# Recognizing a strand edge on CheW with a minibinder

An exposed β-strand edge poses a mixed chemical problem. Its backbone offers hydrogen bonds in a fixed geometry, while the surrounding side chains set hydrocarbon beside charge, and a partner must accommodate both. The bacterial chemotaxis protein CheW presents such a site to the 90-residue minibinder considered here. Every structure and every verdict on binding below comes from computational prediction rather than measurement.

Target sequence: MSKYTVFTIAGEEFGIELGRVVEVMRPQKATPLPKVPYFVDGVINLRGTIIPVMDLRKRLNVKPSSRKERIIVTKMHGEKMGILVDSVTEIIDIDDSQIAPSPSIFKGLKPEYMSGIGKVKKRLIVILSLDNLLTSEEMIMLDERKEELSPEDLS

Starting binder sequence: LTVRFFFRKDGTAVVYKEELLALVARLRKIGLNDEAAIVQRFANLGDGEVVLTSRQADTLWKILLKGADEDKDPNVEWRFRLNGGDPEDQ

The predicted pose of the binder on its target:
């Protein structure tokens, strides 16, 4: 049995295993970076650490649908990555027996973005495959771009 | 304003009384008095460290989300750290 942080994108529920989540915070305006993937809004200064922020709505090619947006700071490829989502709702327990393999495509999502589908009572919660949202090369590129910045310049 | 959750294998969560009391004060200031009363009861369950059931931790989580939504002061940061956050963040 594992705990998951539940969030929404376009009205659909997604889960991230709690061990991958560092913190949840209100949105901050990201400082744009040149030559980064289109779904990366830029970087934020989180208490002296420069963290890239991905807009998960852009990554998944859907429109934003909420004013209660949150940034979920995650561990992705061993680094911190902020993920902007439509809302964060709860922390729930999902047992391995409640997780089914994802179909080929589920709600328009390719299978590489999903590690499974959590069946919690009458809810279907897409378990997000965090490490497949960015390649290791993209993560290295982001580290290089953010190292060109000073945290004090991003205040 | 930071609230740290340390989840145990049995589903309970450890939180810090002082962080809950700071939350109570902020909830009252923004007019969420029912929510503040609930968090105060949680704070009273322990001294220093407070052990919450899974259901109580979920309730606290939802109160934090509501407070962050309703707090109109953009200078107040609402941070919900899980498993202590990153130790390097201090």
């Amino acid at each position: 049995m594992s705990k998951y942080t539940v969030f929404t994108i376009a009205g659909e529920e997604f889960g991230i295993e709690l061990g991958r989540v560092v913190e949840v915070m209100r949105p901050q305006k990201a400082t744009p970076l040149p030559k980064v993937p289109y779904f990366v809004d830029g970087v934020i200064n989180l208490r002296g650490t420069i963290i890239p922020v991905m807009d998960l709505r852009k990554r998944l090619n859907v429109k934003p649908s909420s004013r209660k947006e949150r940034i979920i700071v995650t561990k992705m490829h061993g680094e911190k990555m902020g993920i902007l989502v439509d809302s964060v709702t709860e922390i729930i327990d999902i047992d391995d027996s409640q997780i089914a393999p994802s179909p080929s495509i589920f709600k328009g999502l390719k299978p590489e973005y999903m590690s499974g589908i959590g069946k919690v009572k009458k809810r279907l919660i897409v378990i997000l495959s965090l490490d497949n949202l960015l390649t290791s090369e993209e993560m290295i590129m982001l580290d290089e771009r953010k190292e060109e910045l000073s945290p004090e310049d991003l205040s | 304003l930071t609230v740290r959750f340390f989840f145990r294998k049995d589903g309970t969560a450890v939180v810090y009384k002082e962080e809950l009391l700071a939350l109570v004060a902020r909830l009252r200031k923004i007019g969420l008095n029912d929510e503040a009363a609930i968090v105060q009861r949680f704070a009273n369950l322990g001294d220093g460290e407070v052990v919450l059931t899974s259901r109580q931790a979920d309730t606290l989580w939802k109160i934090l989300l509501k407070g962050a939504d309703e707090d109109k002061d953009p200078n107040v940061e609402w941070r919900f750290r899980l498993n202590g956050g990153d130790p390097e963040d201090q």

In the starting model, the binder's fourth strand pairs with target V22 and V24, and its third helix lies across target V88 through I91. Each trial modifies the running best, initially this design, and is compared with it.

## Trial 1: R81I

R81I, on the pairing strand, is predicted to be tolerated without benefit and is not kept. The arginine rests against target E23, near the like charge of R47, whereas isoleucine only grazes V22 and E23. Binder R79 gains a salt bridge to E23, so electrostatic gains may offset the lost packing.

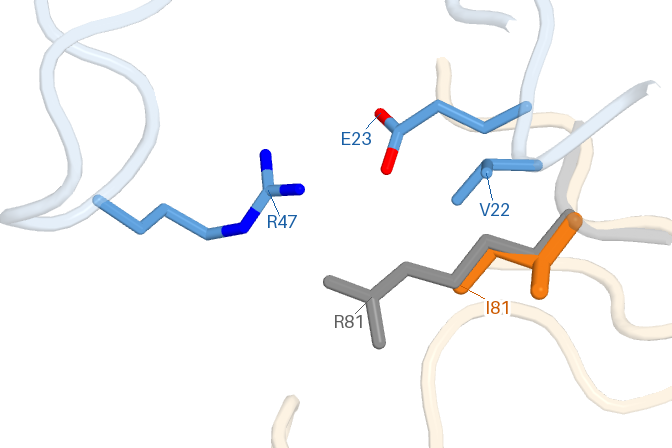
R81I beside target V22, E23 and R47, with the old side chain gray, the new one orange and target residues blue. The close-ups each come from a single predicted structure, whose polar contacts are dashed; some don't hold up in repeat predictions, and the text doesn't count them.

## Trial 2: L82K

With L82K, the modelled interaction gets weaker. Leucine at this strand position lies against target L18 and V21. Lysine keeps the backbone hydrogen bond to V22 but trades V21 for G19, and the binder's helix loses contacts with V88 and R70. A charge probably fits this nonpolar patch poorly. Leucine stays.

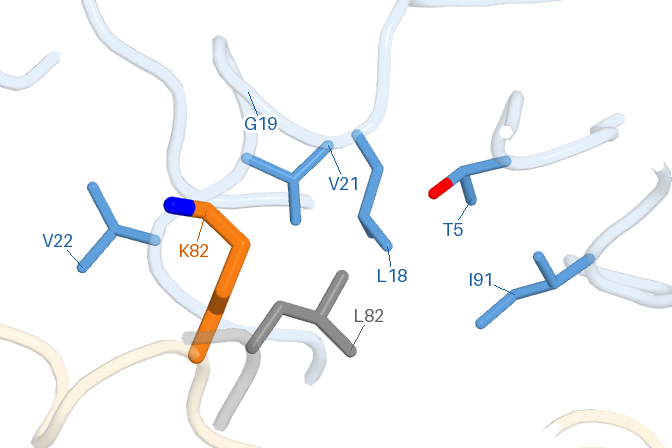
L82K with target L18, G19, V21 and V22.

## Trial 3: A68Y/G85M

The pair A68Y/G85M is strongly disfavored by the calculation. Binder A68, in the third helix, touches target R26 and hydrogen-bonds to it through the backbone, while loop residue G85 just brushes target V22. The variant cannot be placed reliably, and neither enlargement can be blamed alone.

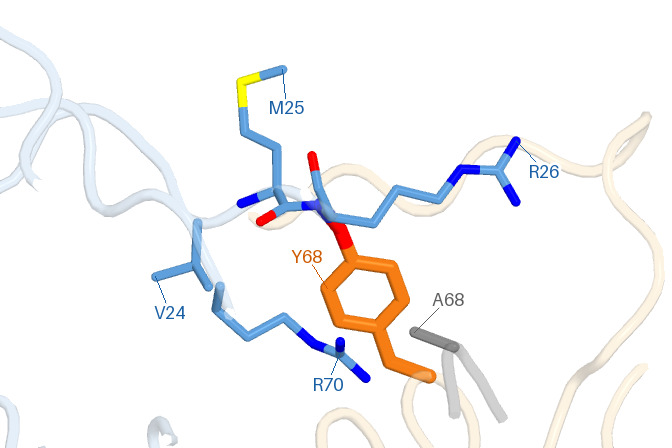
A68Y with target V24, M25, R26 and R70.

## Trial 4: L82Y

L82Y is predicted to be damaging, so the starting design remains the running best. Tyrosine preserves the backbone bond to target V22 and the contact with L18, but gives up V21. Its hydroxyl-tipped ring may be too long or too polar for the space that leucine occupies.

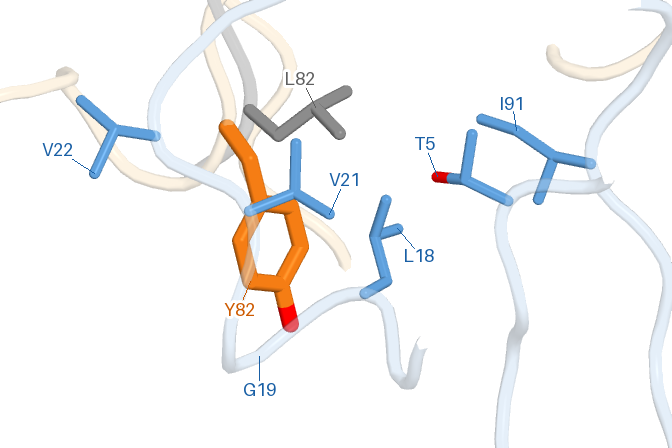
L82Y among target L18, V21, V22 and I91.

## Trial 5: W61F

W61F, in the third helix, makes the modelled interaction much stronger and is carried forward. Tryptophan covers target V24, V88, E90 and I91, and phenylalanine retains all but V24. Nearby, binder S54 gains a hydrogen bond to target D93, and binder D58 forms a salt bridge with target K3, exchanging proximity to acidic E90 for proximity to D93. The smaller ring plausibly lets the helix settle better while still covering nonpolar surface.

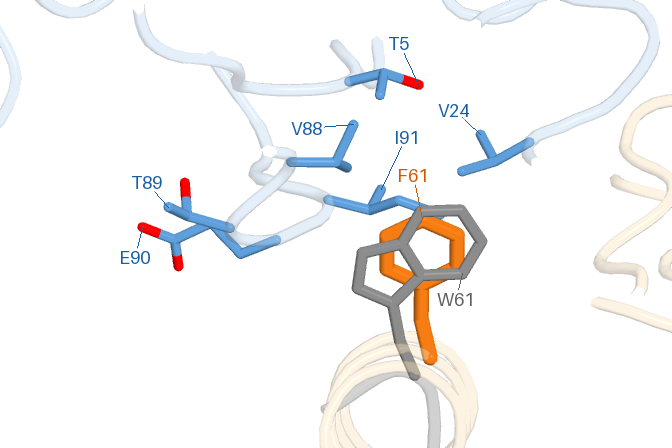
W61F against target V24, V88, E90 and I91.

## Trial 6: R81I

In the F61 background, R81I leaves the modelled interaction essentially unchanged. Isoleucine touches target E23 but gives up both the packing and the charge repulsion with R47. Binder D86 also loses its salt bridge to target K80. These effects may cancel, and arginine stays.

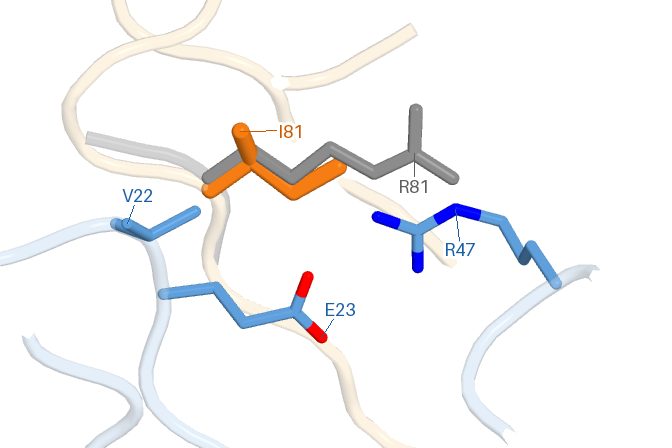
R81I near target V22, E23 and R47.

## Trial 7: N83L

The calculation disfavors N83L, on the pairing strand. In the running best, asparagine hydrogen-bonds to the backbone of target L18 and V21. Leucine has no polar side-chain group with which to do so and finds no lasting contact. The salt bridge from binder D58 to target K3 also disappears.

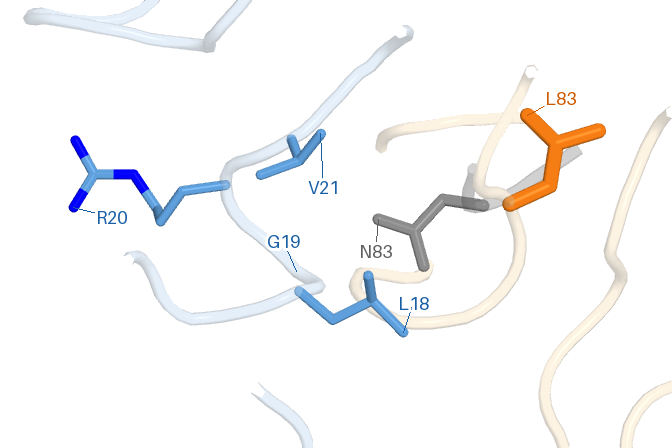
N83L beside target L18, G19, R20 and V21.

## Trial 8: N83E

N83E also weakens the modelled interaction, and asparagine is retained. Glutamate loses the same bonds to target L18 and V21, so polarity alone seems insufficient. An amide can donate hydrogen bonds to backbone carbonyls, and the lack of a donor could explain both the leucine and the glutamate results.

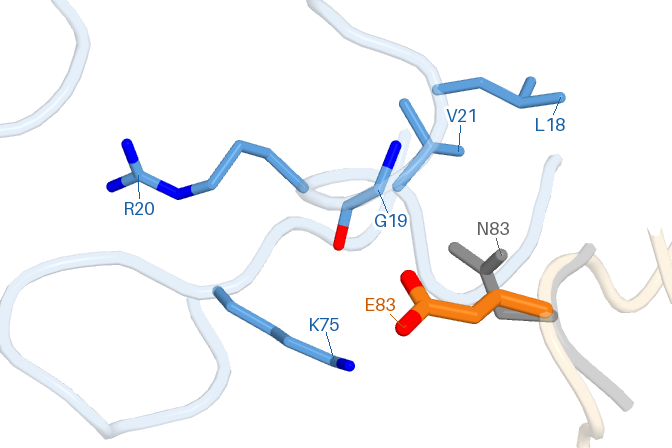
N83E with target L18, R20, V21 and K75.

## Trial 9: F80T

F80T is predicted to be advantageous and joins the running best. Phenylalanine both leans on target V24 and pairs with its backbone, whereas threonine keeps only the backbone bond. No new contact explains the gain. One possibility is that threonine, a compact β-branched residue well suited to strands, supports the pairing geometry.

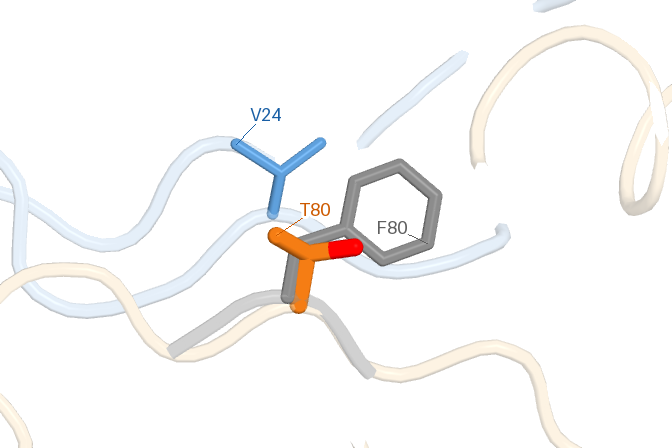
F80T opposite target V24.

## Trial 10: R79H

The neighboring strand replacement R79H is predicted to be tolerated, with no clear gain, and is not adopted here. Arginine forms a salt bridge with target E23 but sits near positive R47. Histidine hydrogen-bonds to E23, touches M25 and avoids that repulsion, apparently an even exchange.

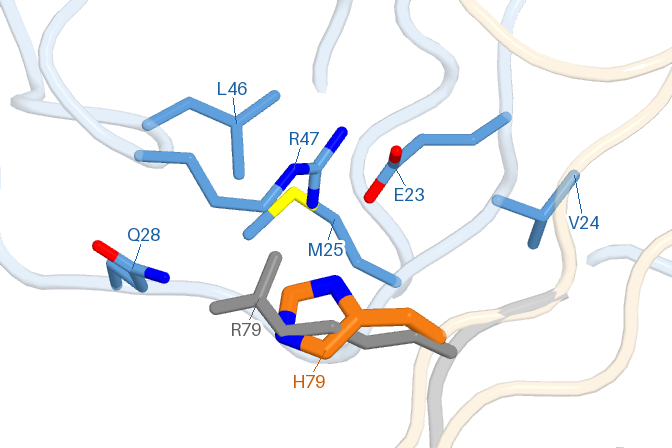
R79H among target E23, M25, Q28 and R47.

## Trial 11: L82F

L82F makes no appreciable difference to the modelled interaction, so leucine remains. Both side chains reach target L18, V21 and I91, and the backbone bond to V22 persists. Set beside lysine and tyrosine, which are tested in an earlier background, phenylalanine suggests that nonpolar character matters more here than exact shape.

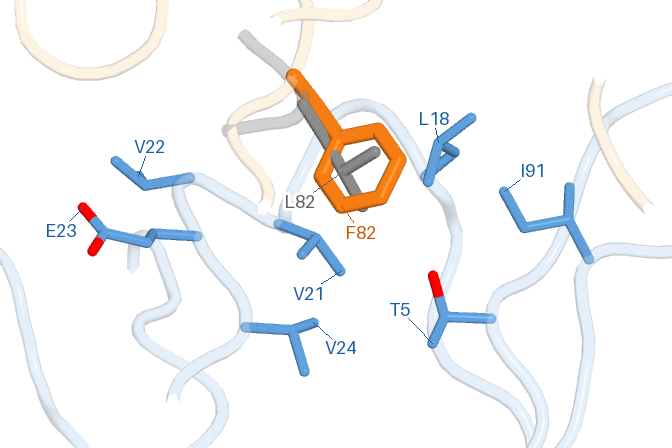
L82F with target L18, V21, V22 and I91.

## Trial 12: F61A/T80K

Together, F61A/T80K are predicted to be severely damaging, and no credible complex emerges. Alanine removes the ring that now covers target V24, V88, E90 and I91, while lysine puts a charge at the strand position paired with V24. This trial cannot apportion the loss.

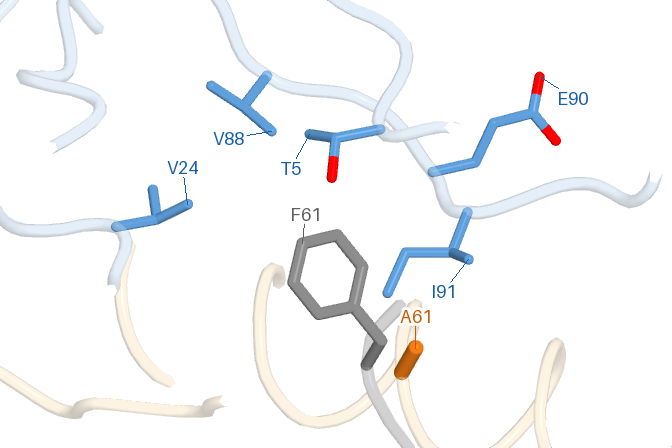
F61A with target V24, V88, E90 and I91.

## Trial 13: T80K

T80K alone is heavily disfavored by the calculation. Threonine pairs with the backbone of target V24, but the lysine variant has no dependable placement from which to read contacts. A long, charged chain may be hard to accommodate beside that valine. Because T80K suffices for a large loss, the preceding trial says little about F61A.

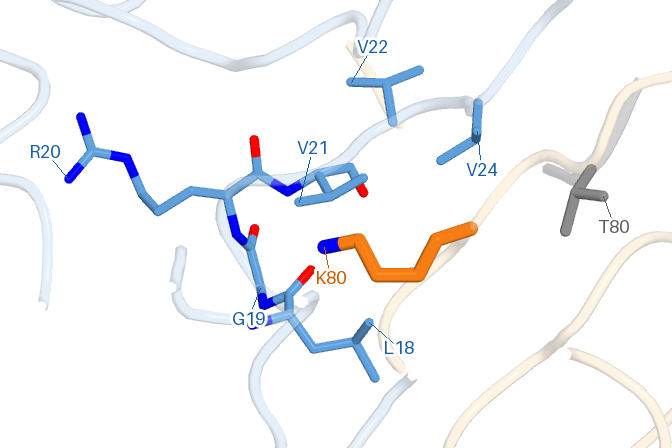
T80K laid onto the earlier design's pose, near target V21, V22 and V24.

## Trial 14: D69H/L82K

The modelled interaction gets far weaker with D69H/L82K, and the binding geometry becomes uncertain. In the running best, helix residue D69 touches target K68 and forms a salt bridge with R70, while binder L82 meets target L18, V21 and I91. L82K is already disfavored in an earlier background. Removing the acid may add to the harm, but its effect is not isolated.

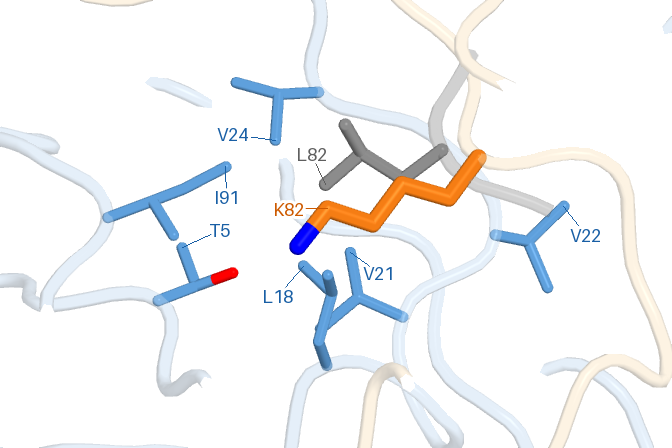
L82K superimposed on the earlier design's pose, with target L18, V21 and I91.

## Trial 15: F61H

F61H is predicted to be damaging, and phenylalanine stays. Histidine still meets target E90 and I91 but no longer V24 or V88. Its smaller, more polar ring probably covers these valines less well. Of the aromatic residues tried at this helix position, the nonpolar ring of intermediate size fares best.

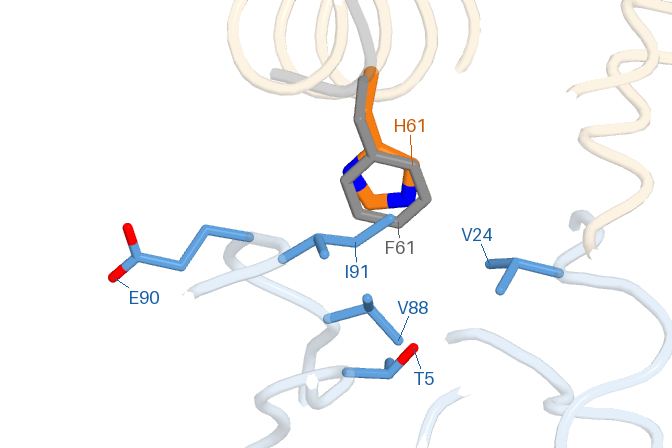
F61H against target V24, V88, E90 and I91.

## Trial 16: R79H/G84Q

The calculation favors R79H/G84Q, and both strand replacements are carried forward. Histidine exchanges the salt bridge to target E23 for a hydrogen bond, adds packing against M25 and removes the like charge near R47. Glutamine reaches target G19, where glycine has no persistent contact. Since R79H alone is neutral, G84Q appears to contribute, possibly in concert with it.

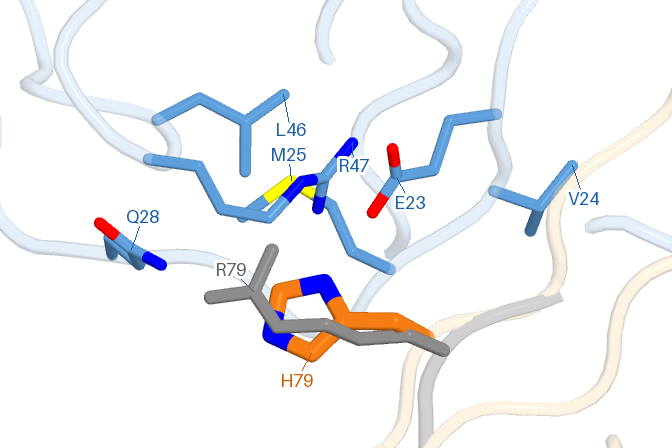
R79H beside target E23, M25 and R47.

## Trial 17: H79R

Restoring arginine with H79R, while keeping Q84, makes the modelled interaction weaker. Arginine keeps the packing on target E23 and M25, forms a salt bridge with E23 and hydrogen-bonds to Q28, but again approaches R47. Repulsion may outweigh these attractions. Histidine therefore matters in this background and is retained, although the contacts do not explain its apparent dependence on Q84.

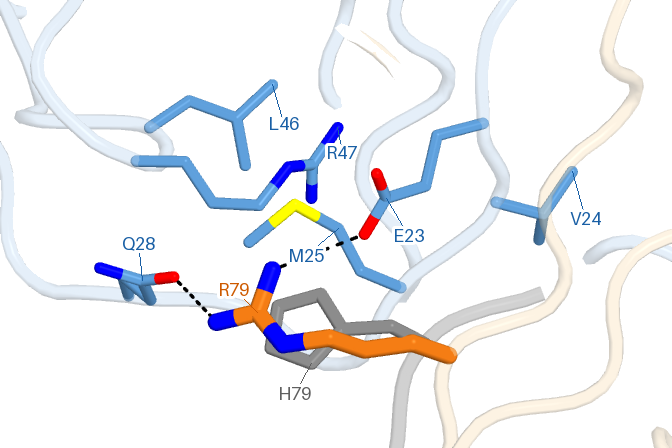
H79R with target E23, M25, Q28 and R47.

## Trial 18: T80Y/R81W

T80Y/R81W is predicted to be highly damaging and is not kept. Tyrosine touches target V24 but loses the backbone bond to it, and tryptophan only skims V22 and E23, where arginine lies against E23 and R47. Binder F61 also loses target V24. The adjacent bulky rings may distort strand pairing, though their separate effects are unknown.

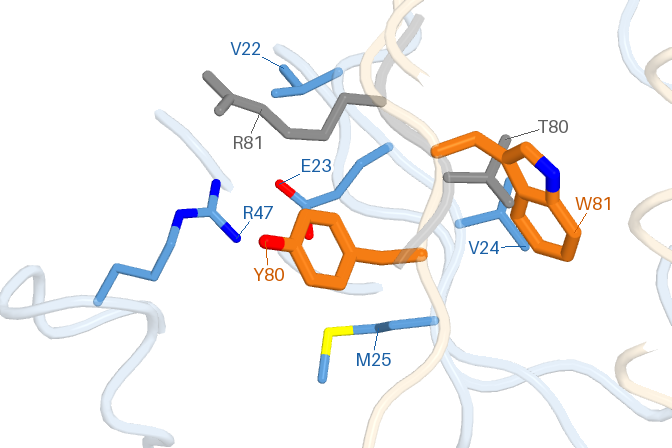
T80Y/R81W with target V22, E23, V24, M25 and R47.

## The design carrying W61F/R79H/F80T/G84Q

The overall best is the design from trial 16, whose modelled interaction is much stronger than that of the start.

Final binder sequence: LTVRFFFRKDGTAVVYKEELLALVARLRKIGLNDEAAIVQRFANLGDGEVVLTSRQADTLFKILLKGADEDKDPNVEWHTRLNQGDPEDQ

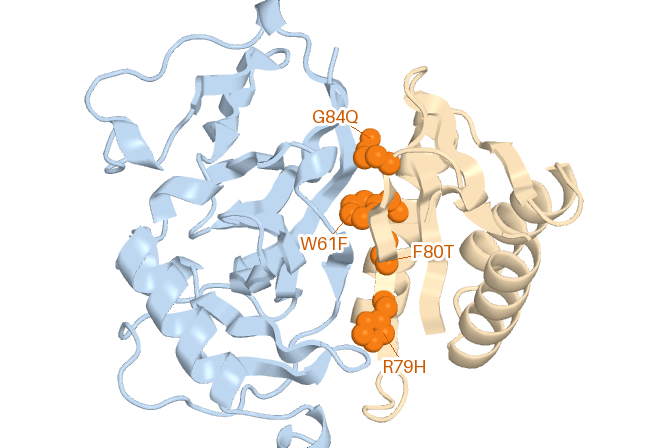
The final complex, with the target pale blue, the binder pale orange and side chains that differ from the start as orange spheres.

## What CheW asks of a binder

The predictions favor backbone pairing flanked by well-fitted nonpolar side chains. Binder positions 80 and 82 pair with target V24 and V22, with threonine preferred at 80 and leucine or phenylalanine at 82. On the helix, phenylalanine at 61 suits the target surface around V88 and I91 better than tryptophan or histidine. Binder F7 and L65 add packing, and S54, K62 and D69 add polar contacts, though none of these is varied alone.

Along the rest of the binder's strand, the calculation favors asparagine at 83 and histidine at 79 combined with glutamine at 84, while position 81 accepts arginine or isoleucine. It argues against lysine at 80 or 82, tyrosine at 82, leucine or glutamate at 83, and the bulky pairs A68Y/G85M and T80Y/R81W.